# Nanobody mutations against a Bacillota RelE/ParE family toxin

Target, a type II toxin-antitoxin system RelE/ParE family toxin from Bacillota: MEYEKYKVIISEKAKNMLASNIAFIAKVSADAATKQKKAVIDGIRSLEQMPKRYPFFNEEYIPPNKYRKMFIKKWYLILYQIQEDVVYVDYILDYRKDYQWLDK

Starting nanobody, numbered sequentially along the chain: QVQLQESGGGLVQPGGSLRLSCAASGFTSSIILMRWYRQAPGEEREFVAFIFVSGGDTNYADSVKGRFTISRDNGKNTLYLQMNSLKPEDTAVYFCVADTLYSPSSWGQGTQVTVSS

Folding the sequences together gives this model.
């Protein structure tokens, strides 16, 4: 079933990942940190509409068809789940990093 | 929205101490990271310190390590910067920043710190 608008919830784990990404940039540039945070947040809010438009993230180390993946710019990978009319954002990852730690 | 109000700046002699405060109000439950920056006349803003809201981990610019301590009061949503062994090169306007969910980051208006004889 497709809803016209979904509620988007960012998990505590994803909040910490976002904070870490901001902190990394913030040491170099306050303005860049603000711009990157805005880009990530705007991308996540876009999941309020048509969140099923992005493909599943099917890697051997996670259950199949559990997470959908959305790329933001060329630097961030967002992993999220859809339950009814709610989108749960569980991971906000730097695209350039190894994802093998996700299986923990 | 989150509003930030700094206080505690002033004039101090070299070697002295000041404690800056930054009071956060509004939708403070959305804050995930708090930061201090400083800006001297004619210069770009310089990173000073940050503290994670979750876990309380901190980080400092090399120029202030061992002299400055960032902390927060968990119950009052107040950010602090304890500045010890102050030097003339610490003279600047100090800004606090709160990074929040779902909205732009908030900046305080700044508080002047002047270190001179």

Every structure and binding outcome here came from computation, not from experiment.

## Round 1: Ser105Asp

Ser105Asp, in CDR3, was predicted to impair binding. The serine had only grazed target Lys37. An acid near a lysine might have looked attractive, but the mutant could not be placed confidently on the toxin, so no salt bridge could be established.

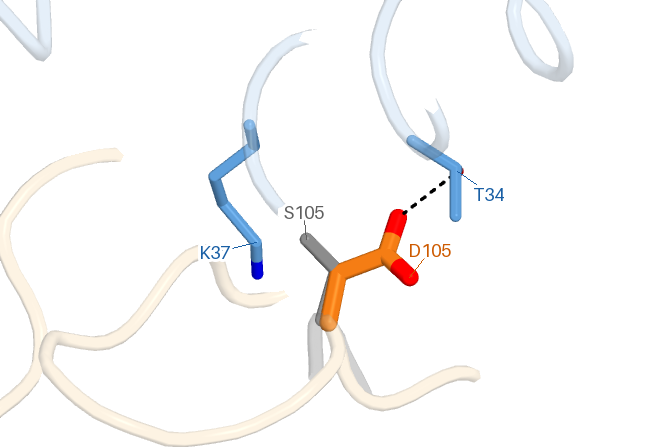
Ser105Asp is shown near target Thr34 and Lys37, with the old side chain gray, the new one orange and target residues blue. Dashes in these pictures mark polar contacts in a single prediction; only those that persist from model to model count as bonds in the text.

## Round 2: Tyr102Phe

With Tyr102Phe, predicted binding was reduced. This CDR3 tyrosine had rested against target Ile10 and Arg45, and its backbone had hydrogen-bonded to that arginine. Phenylalanine kept the ring, yet the binding pose became uncertain. The hydroxyl may have mattered, although the contacts did not show how.

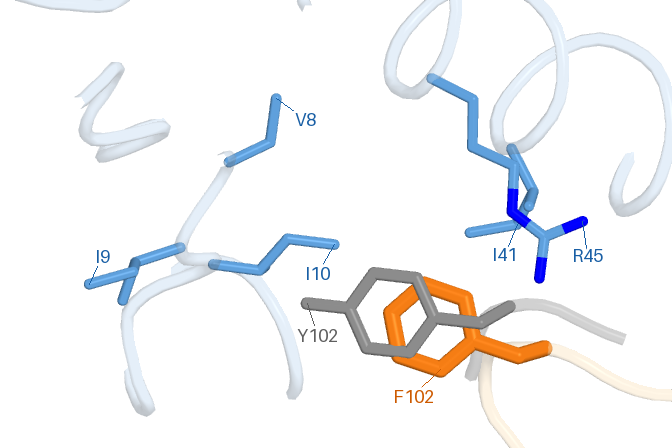
Tyr102Phe is shown with target Ile10, Ile41 and Arg45.

## Round 3: Arg35Leu + Asn59Phe

Arg35Leu + Asn59Phe ranked worse than the incumbent. Arg35 in CDR1 had lain against target Ala26, while Asn59 in CDR2 had both touched and hydrogen-bonded to target Lys27. Phenylalanine could not accept that bond, but with two polar residues made hydrophobic together and no reliable pose, neither could be singled out.

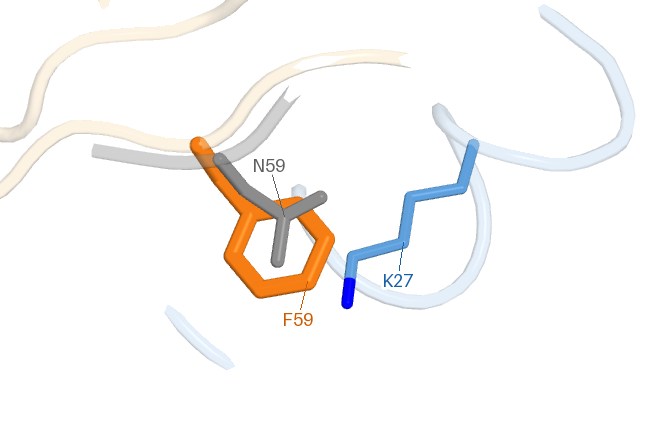
Asn59Phe is shown beside target Lys27.

## Round 4: Tyr102Pro

Tyr102Pro was predicted to be harmful. Proline removed the aromatic surface that had met target Ile10 and Arg45, and it also restricted a backbone that had bonded to Arg45. Either could have contributed, but the modelled complex was too uncertain to tell.

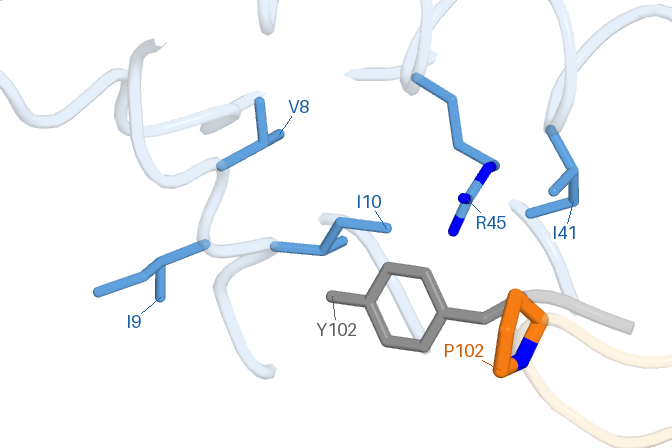
Tyr102Pro is shown among target Ile10, Ile41 and Arg45.

## Round 5: Ser105Tyr

Predicted binding fell sharply with Ser105Tyr. A small residue that had just brushed target Lys37 became a bulky aromatic, and no dependable pose emerged. Perhaps there was too little room for a ring beside this helix.

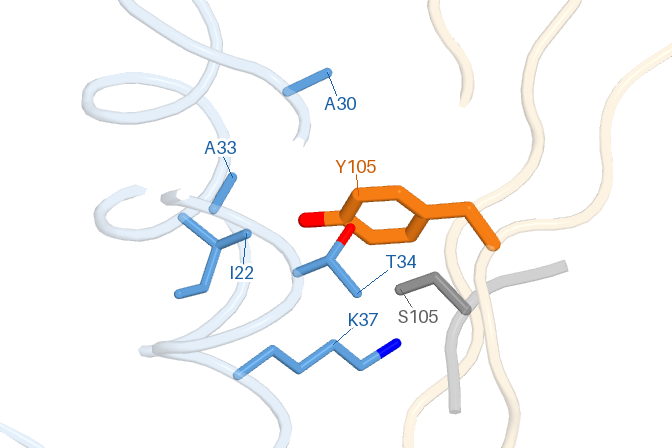
Ser105Tyr is shown with target residues including Ala30, Thr34 and Lys37.

## Round 6: Leu33Tyr + Arg35Lys

The CDR1 pair Leu33Tyr + Arg35Lys was predicted to diminish binding. Leu33 had nestled against target Ile22 and Ala23, and Arg35 against Ala26. Tyrosine might have crowded that nonpolar helix face, and lysine kept the charge without arginine's flat guanidinium group. The mutant's placement was unclear, as was each mutation's share of the loss.

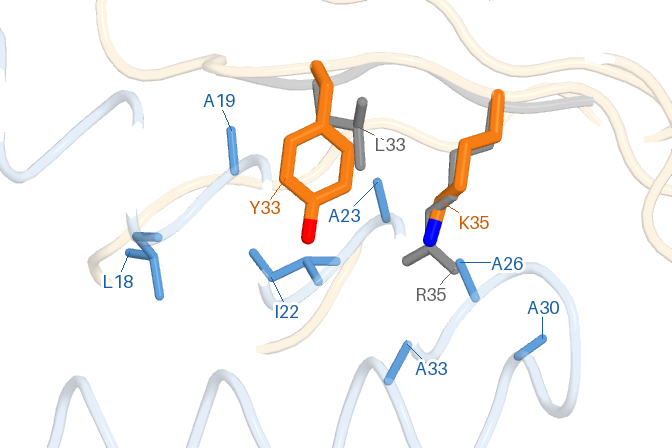
Leu33Tyr + Arg35Lys is overlaid on the earlier design's pose near target Ile22, Ala23 and Ala26.

## Round 7: Thr100Ala

Thr100Ala was predicted to improve binding and became the incumbent. This CDR3 position held target Lys37 through a backbone hydrogen bond, which alanine retained, so the threonine side chain was evidently dispensable. Elsewhere, binder Tyr102 lost its backbone bond to target Arg45. The contacts therefore did not explain the gain, though a smaller residue may have let the loop settle more comfortably.

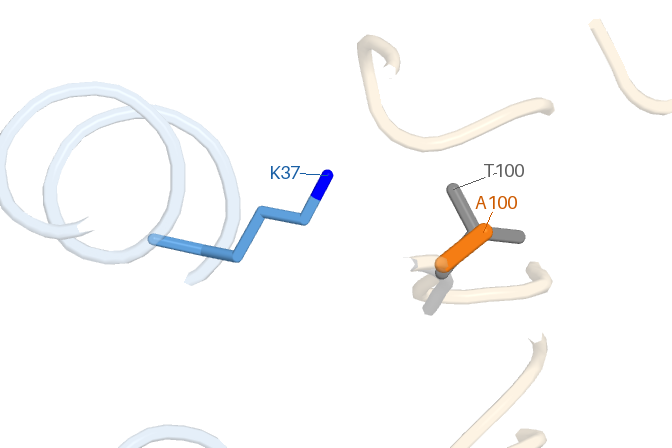
Thr100Ala is shown next to target Lys37.

## Round 8: Gly55Asp

Gly55Asp, in CDR2, ranked worse than the Ala100 incumbent. Neither residue made a lasting contact with the toxin. Glycine permits backbone angles that other residues find costly, so an indirect effect on loop shape was one possibility.

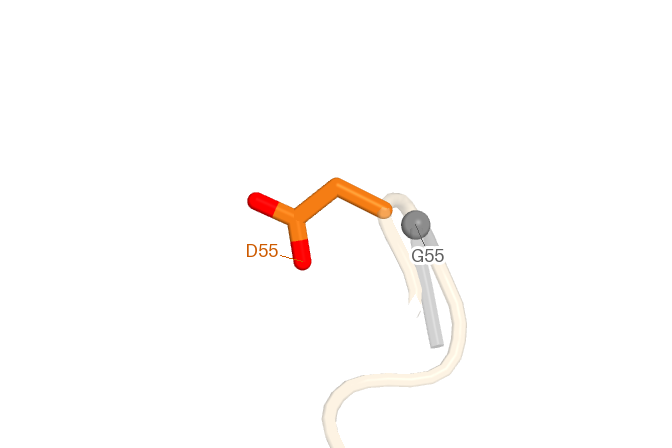
Gly55Asp is shown with no target residue close enough to draw.

## Round 9: Leu101Asn

Leu101Asn was predicted to impair binding severely. The CDR3 leucine had leaned on target Lys15, whose long hydrocarbon stem can serve as a nonpolar surface. The asparagine mutant had no convincing pose, suggesting that a polar amide was a poor substitute for that greasy contact.

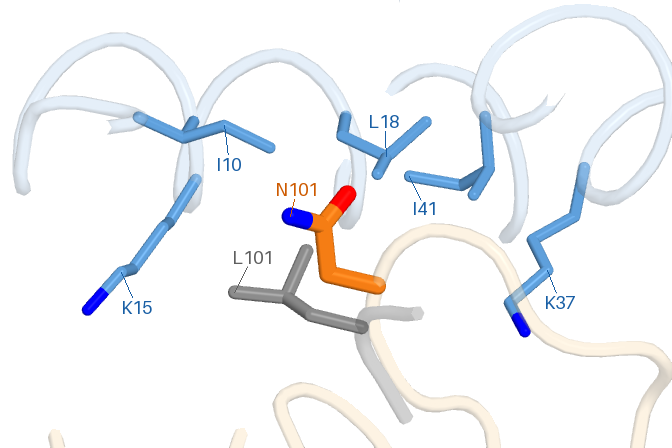
Leu101Asn is overlaid on the earlier design's pose near target Ile10, Lys15 and Ile41.

## Round 10: Leu33Met

Leu33Met ranked far below the incumbent. Methionine was still hydrophobic, but it replaced the branched side chain touching target Ile22 and Ala23 with a longer, more flexible one. The pose could no longer be trusted. Shape, as well as hydrophobicity, seemed to matter here.

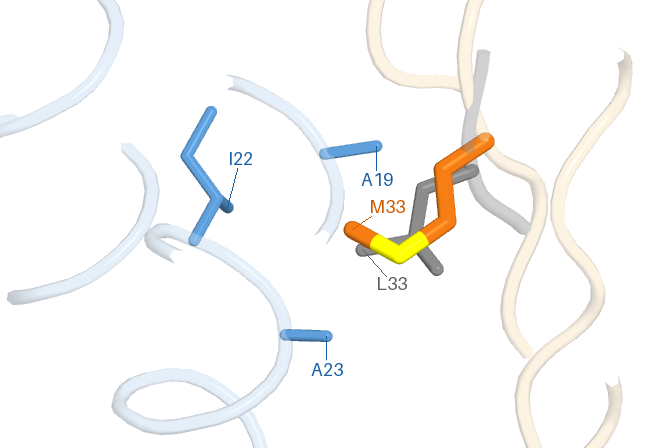
Leu33Met is shown facing target Ala19, Ile22 and Ala23.

## Round 11: Tyr102Gln

Predicted binding was greatly reduced by Tyr102Gln. In the incumbent, the tyrosine still lay against target Arg45, whereas the glutamine mutant could not be positioned with confidence. Phenylalanine had offered a ring without a polar group and glutamine a polar group without a ring, so the site may have needed both.

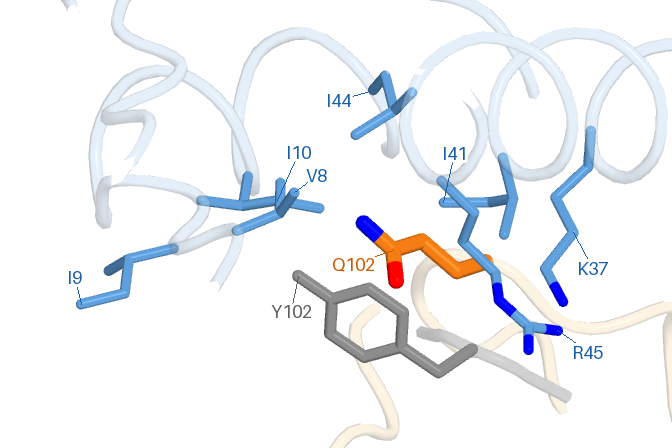
Tyr102Gln is overlaid on the earlier design's pose near target Ile10, Ile41 and Arg45.

## Round 12: Ser103Tyr

Ser103Tyr left predicted binding essentially unchanged, and the incumbent stayed. Both residues hydrogen-bonded to target Lys37 through the CDR3 backbone. The ring added no contact, consistent with a position where the main chain did the work.

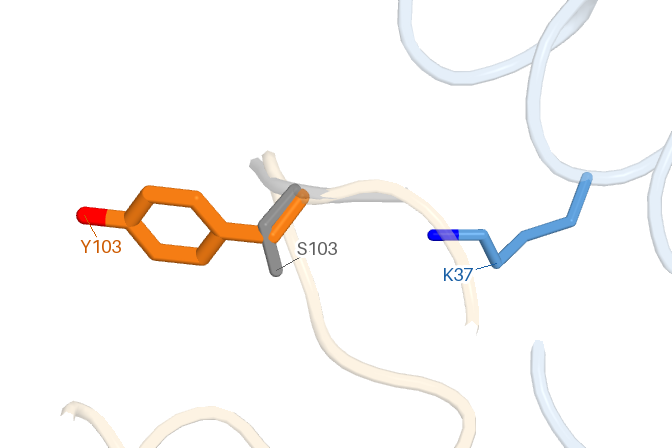
Ser103Tyr is shown beside target Lys37.

## Round 13: Asp99Gln + Ser103Asn

Asp99Gln + Ser103Asn, both in CDR3, was predicted to be very harmful. Asp99 had touched target Ile22, and Ser103 had made its backbone bond to Lys37. The mutant gave no credible pose. Since position 103 had tolerated tyrosine, Asp99Gln was the likelier cause, but it was never tested alone.

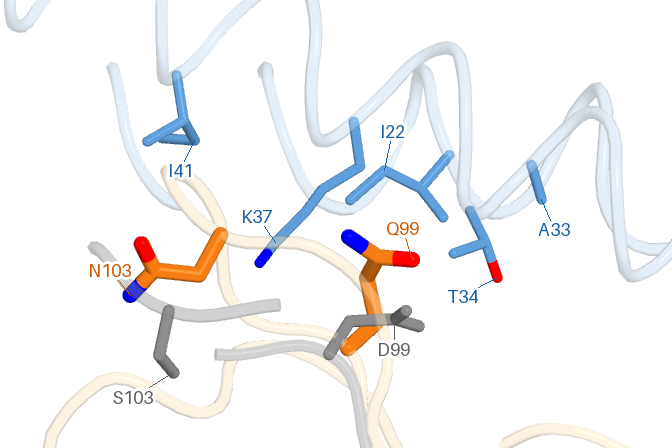
Asp99Gln + Ser103Asn is overlaid on the earlier design's pose near target Ile22, Thr34 and Lys37.

## Round 14: Ser103Glu + Ser105Asp

Ser103Glu + Ser105Asp was predicted to boost binding, and both mutations were carried forward. Glu103 preserved the backbone bond to target Lys37. Ser105 had by now been resting on target Thr34, and Asp105 kept that contact while adding a hydrogen bond to it. Binder Phe50 also reached target Phe24 and binder Tyr102 reached Ile41, while binder Asp99 left Ile22.

Extra negative charge may have suited the neighborhood of Lys37, though neither acid formed a salt bridge. Ser105Asp alone had ranked worse in round 1, so its effect apparently depended on Ala100, Glu103 or both. The gain could not be assigned to either new residue.

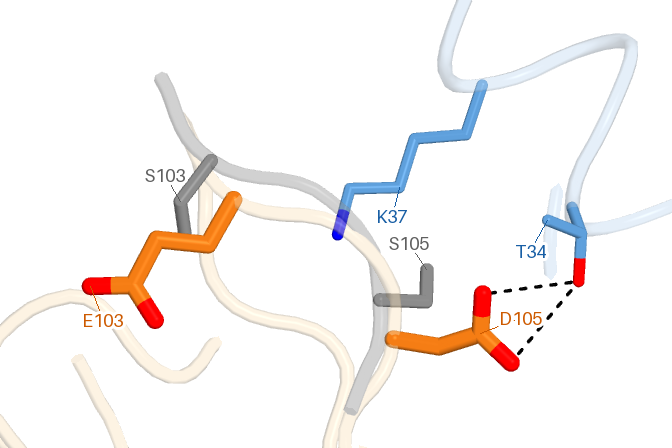
Ser103Glu + Ser105Asp is shown with target Thr34 and Lys37.

## Round 15: Phe52Tyr

Phe52Tyr, in CDR2, was predicted to be harmless but no better, so it was not kept. Tyrosine covered target Ala19, Ser20 and Ala23 just as phenylalanine had, and its hydroxyl gained no hydrogen bond to the toxin. Binder Phe50 lost touch with target Phe24 at no evident net cost.

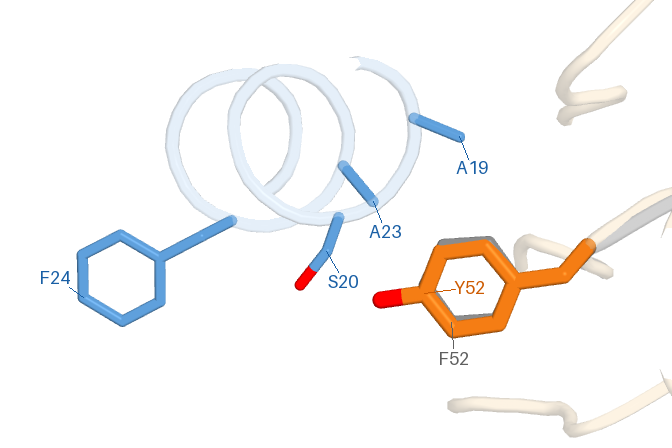
Phe52Tyr is shown against target Ala19, Ser20, Ala23 and Phe24.

## Round 16: Phe52Leu

Predicted binding improved with Phe52Leu, which joined the incumbent. Leucine kept the contacts with target Ala19 and Ser20 but gave up Ala23, so the gain did not come from touching more residues. A compact aliphatic group may have fitted these small helix residues better than either aromatic ring.

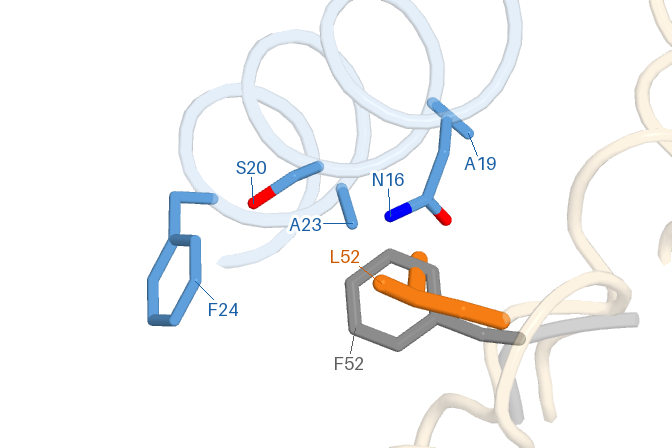
Phe52Leu is shown with target residues including Ala19, Ser20 and Ala23.

## Round 17: Ser54Val + Asn59Val

The CDR2 pair Ser54Val + Asn59Val ranked worse and was dropped. Val54 touched target Asn16 as serine had, while Val59 stayed against target Lys27 but lost the hydrogen bond. Binder Ser30 gained contact and a hydrogen bond with target Lys15, but binder Phe50 and Leu101 parted from target Phe24 and Ile41, respectively. Losing the Lys27 bond was a plausible cause, in line with round 3, although neither round isolated position 59.

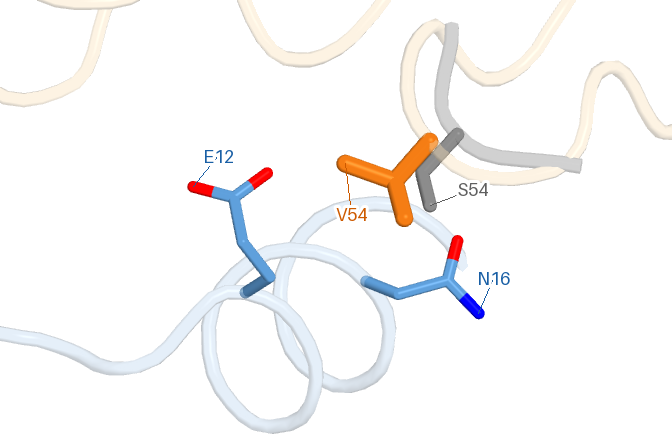
Ser54Val is shown near target Glu12 and Asn16.

## The resulting design

The best design carried Phe52Leu + Thr100Ala + Ser103Glu + Ser105Asp. It ranked far better than the starting nanobody and had a confidently predicted interface.

Its sequence: QVQLQESGGGLVQPGGSLRLSCAASGFTSSIILMRWYRQAPGEEREFVAFILVSGGDTNYADSVKGRFTISRDNGKNTLYLQMNSLKPEDTAVYFCVADALYEPDSWGQGTQVTVSS

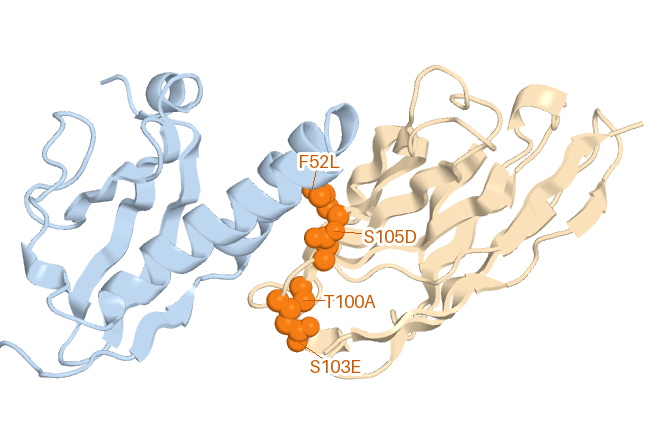
The whole final complex is shown with the target pale blue, the binder pale orange and the side chains that differ from the start as orange spheres.

## What this target wants from a binder

The predictions favored nonpolar coverage of the target's helical surface from Leu18 to Ala26. Binder Ile32, Leu33 and Phe50 supplied much of it, with Arg35 against Ala26 and leucine preferred over aromatics at position 52. Polar Asn59 bonded to target Lys27. The framework took part too, though it was never varied: Phe47 met target Lys27, Tyr37 bonded to the Ala26 backbone, Tyr37 and Trp107 touched Ala30, and the binder's own Arg45 formed a salt bridge with target Asp31.

In CDR3, the models favored hydrophobic Leu101 against target Ile10, Lys15 and Ile41, and specifically tyrosine at 102 against target Ile10, Ile41 and Arg45. Positions 100 and 103 held target Lys37 by their backbones, with alanine preferred over threonine at 100 and more latitude at 103. Asp105, bonded to target Thr34, was favored only in the company of Ala100 and Glu103.

The predictions argued against replacing Leu33 or Tyr102, even conservatively, and against asparagine at 101, tyrosine at 105 or aspartate at 55. Changes to Arg35, Ser54, Asn59 and Asp99 also ranked worse, but only in pairs, so the case for keeping each was less certain.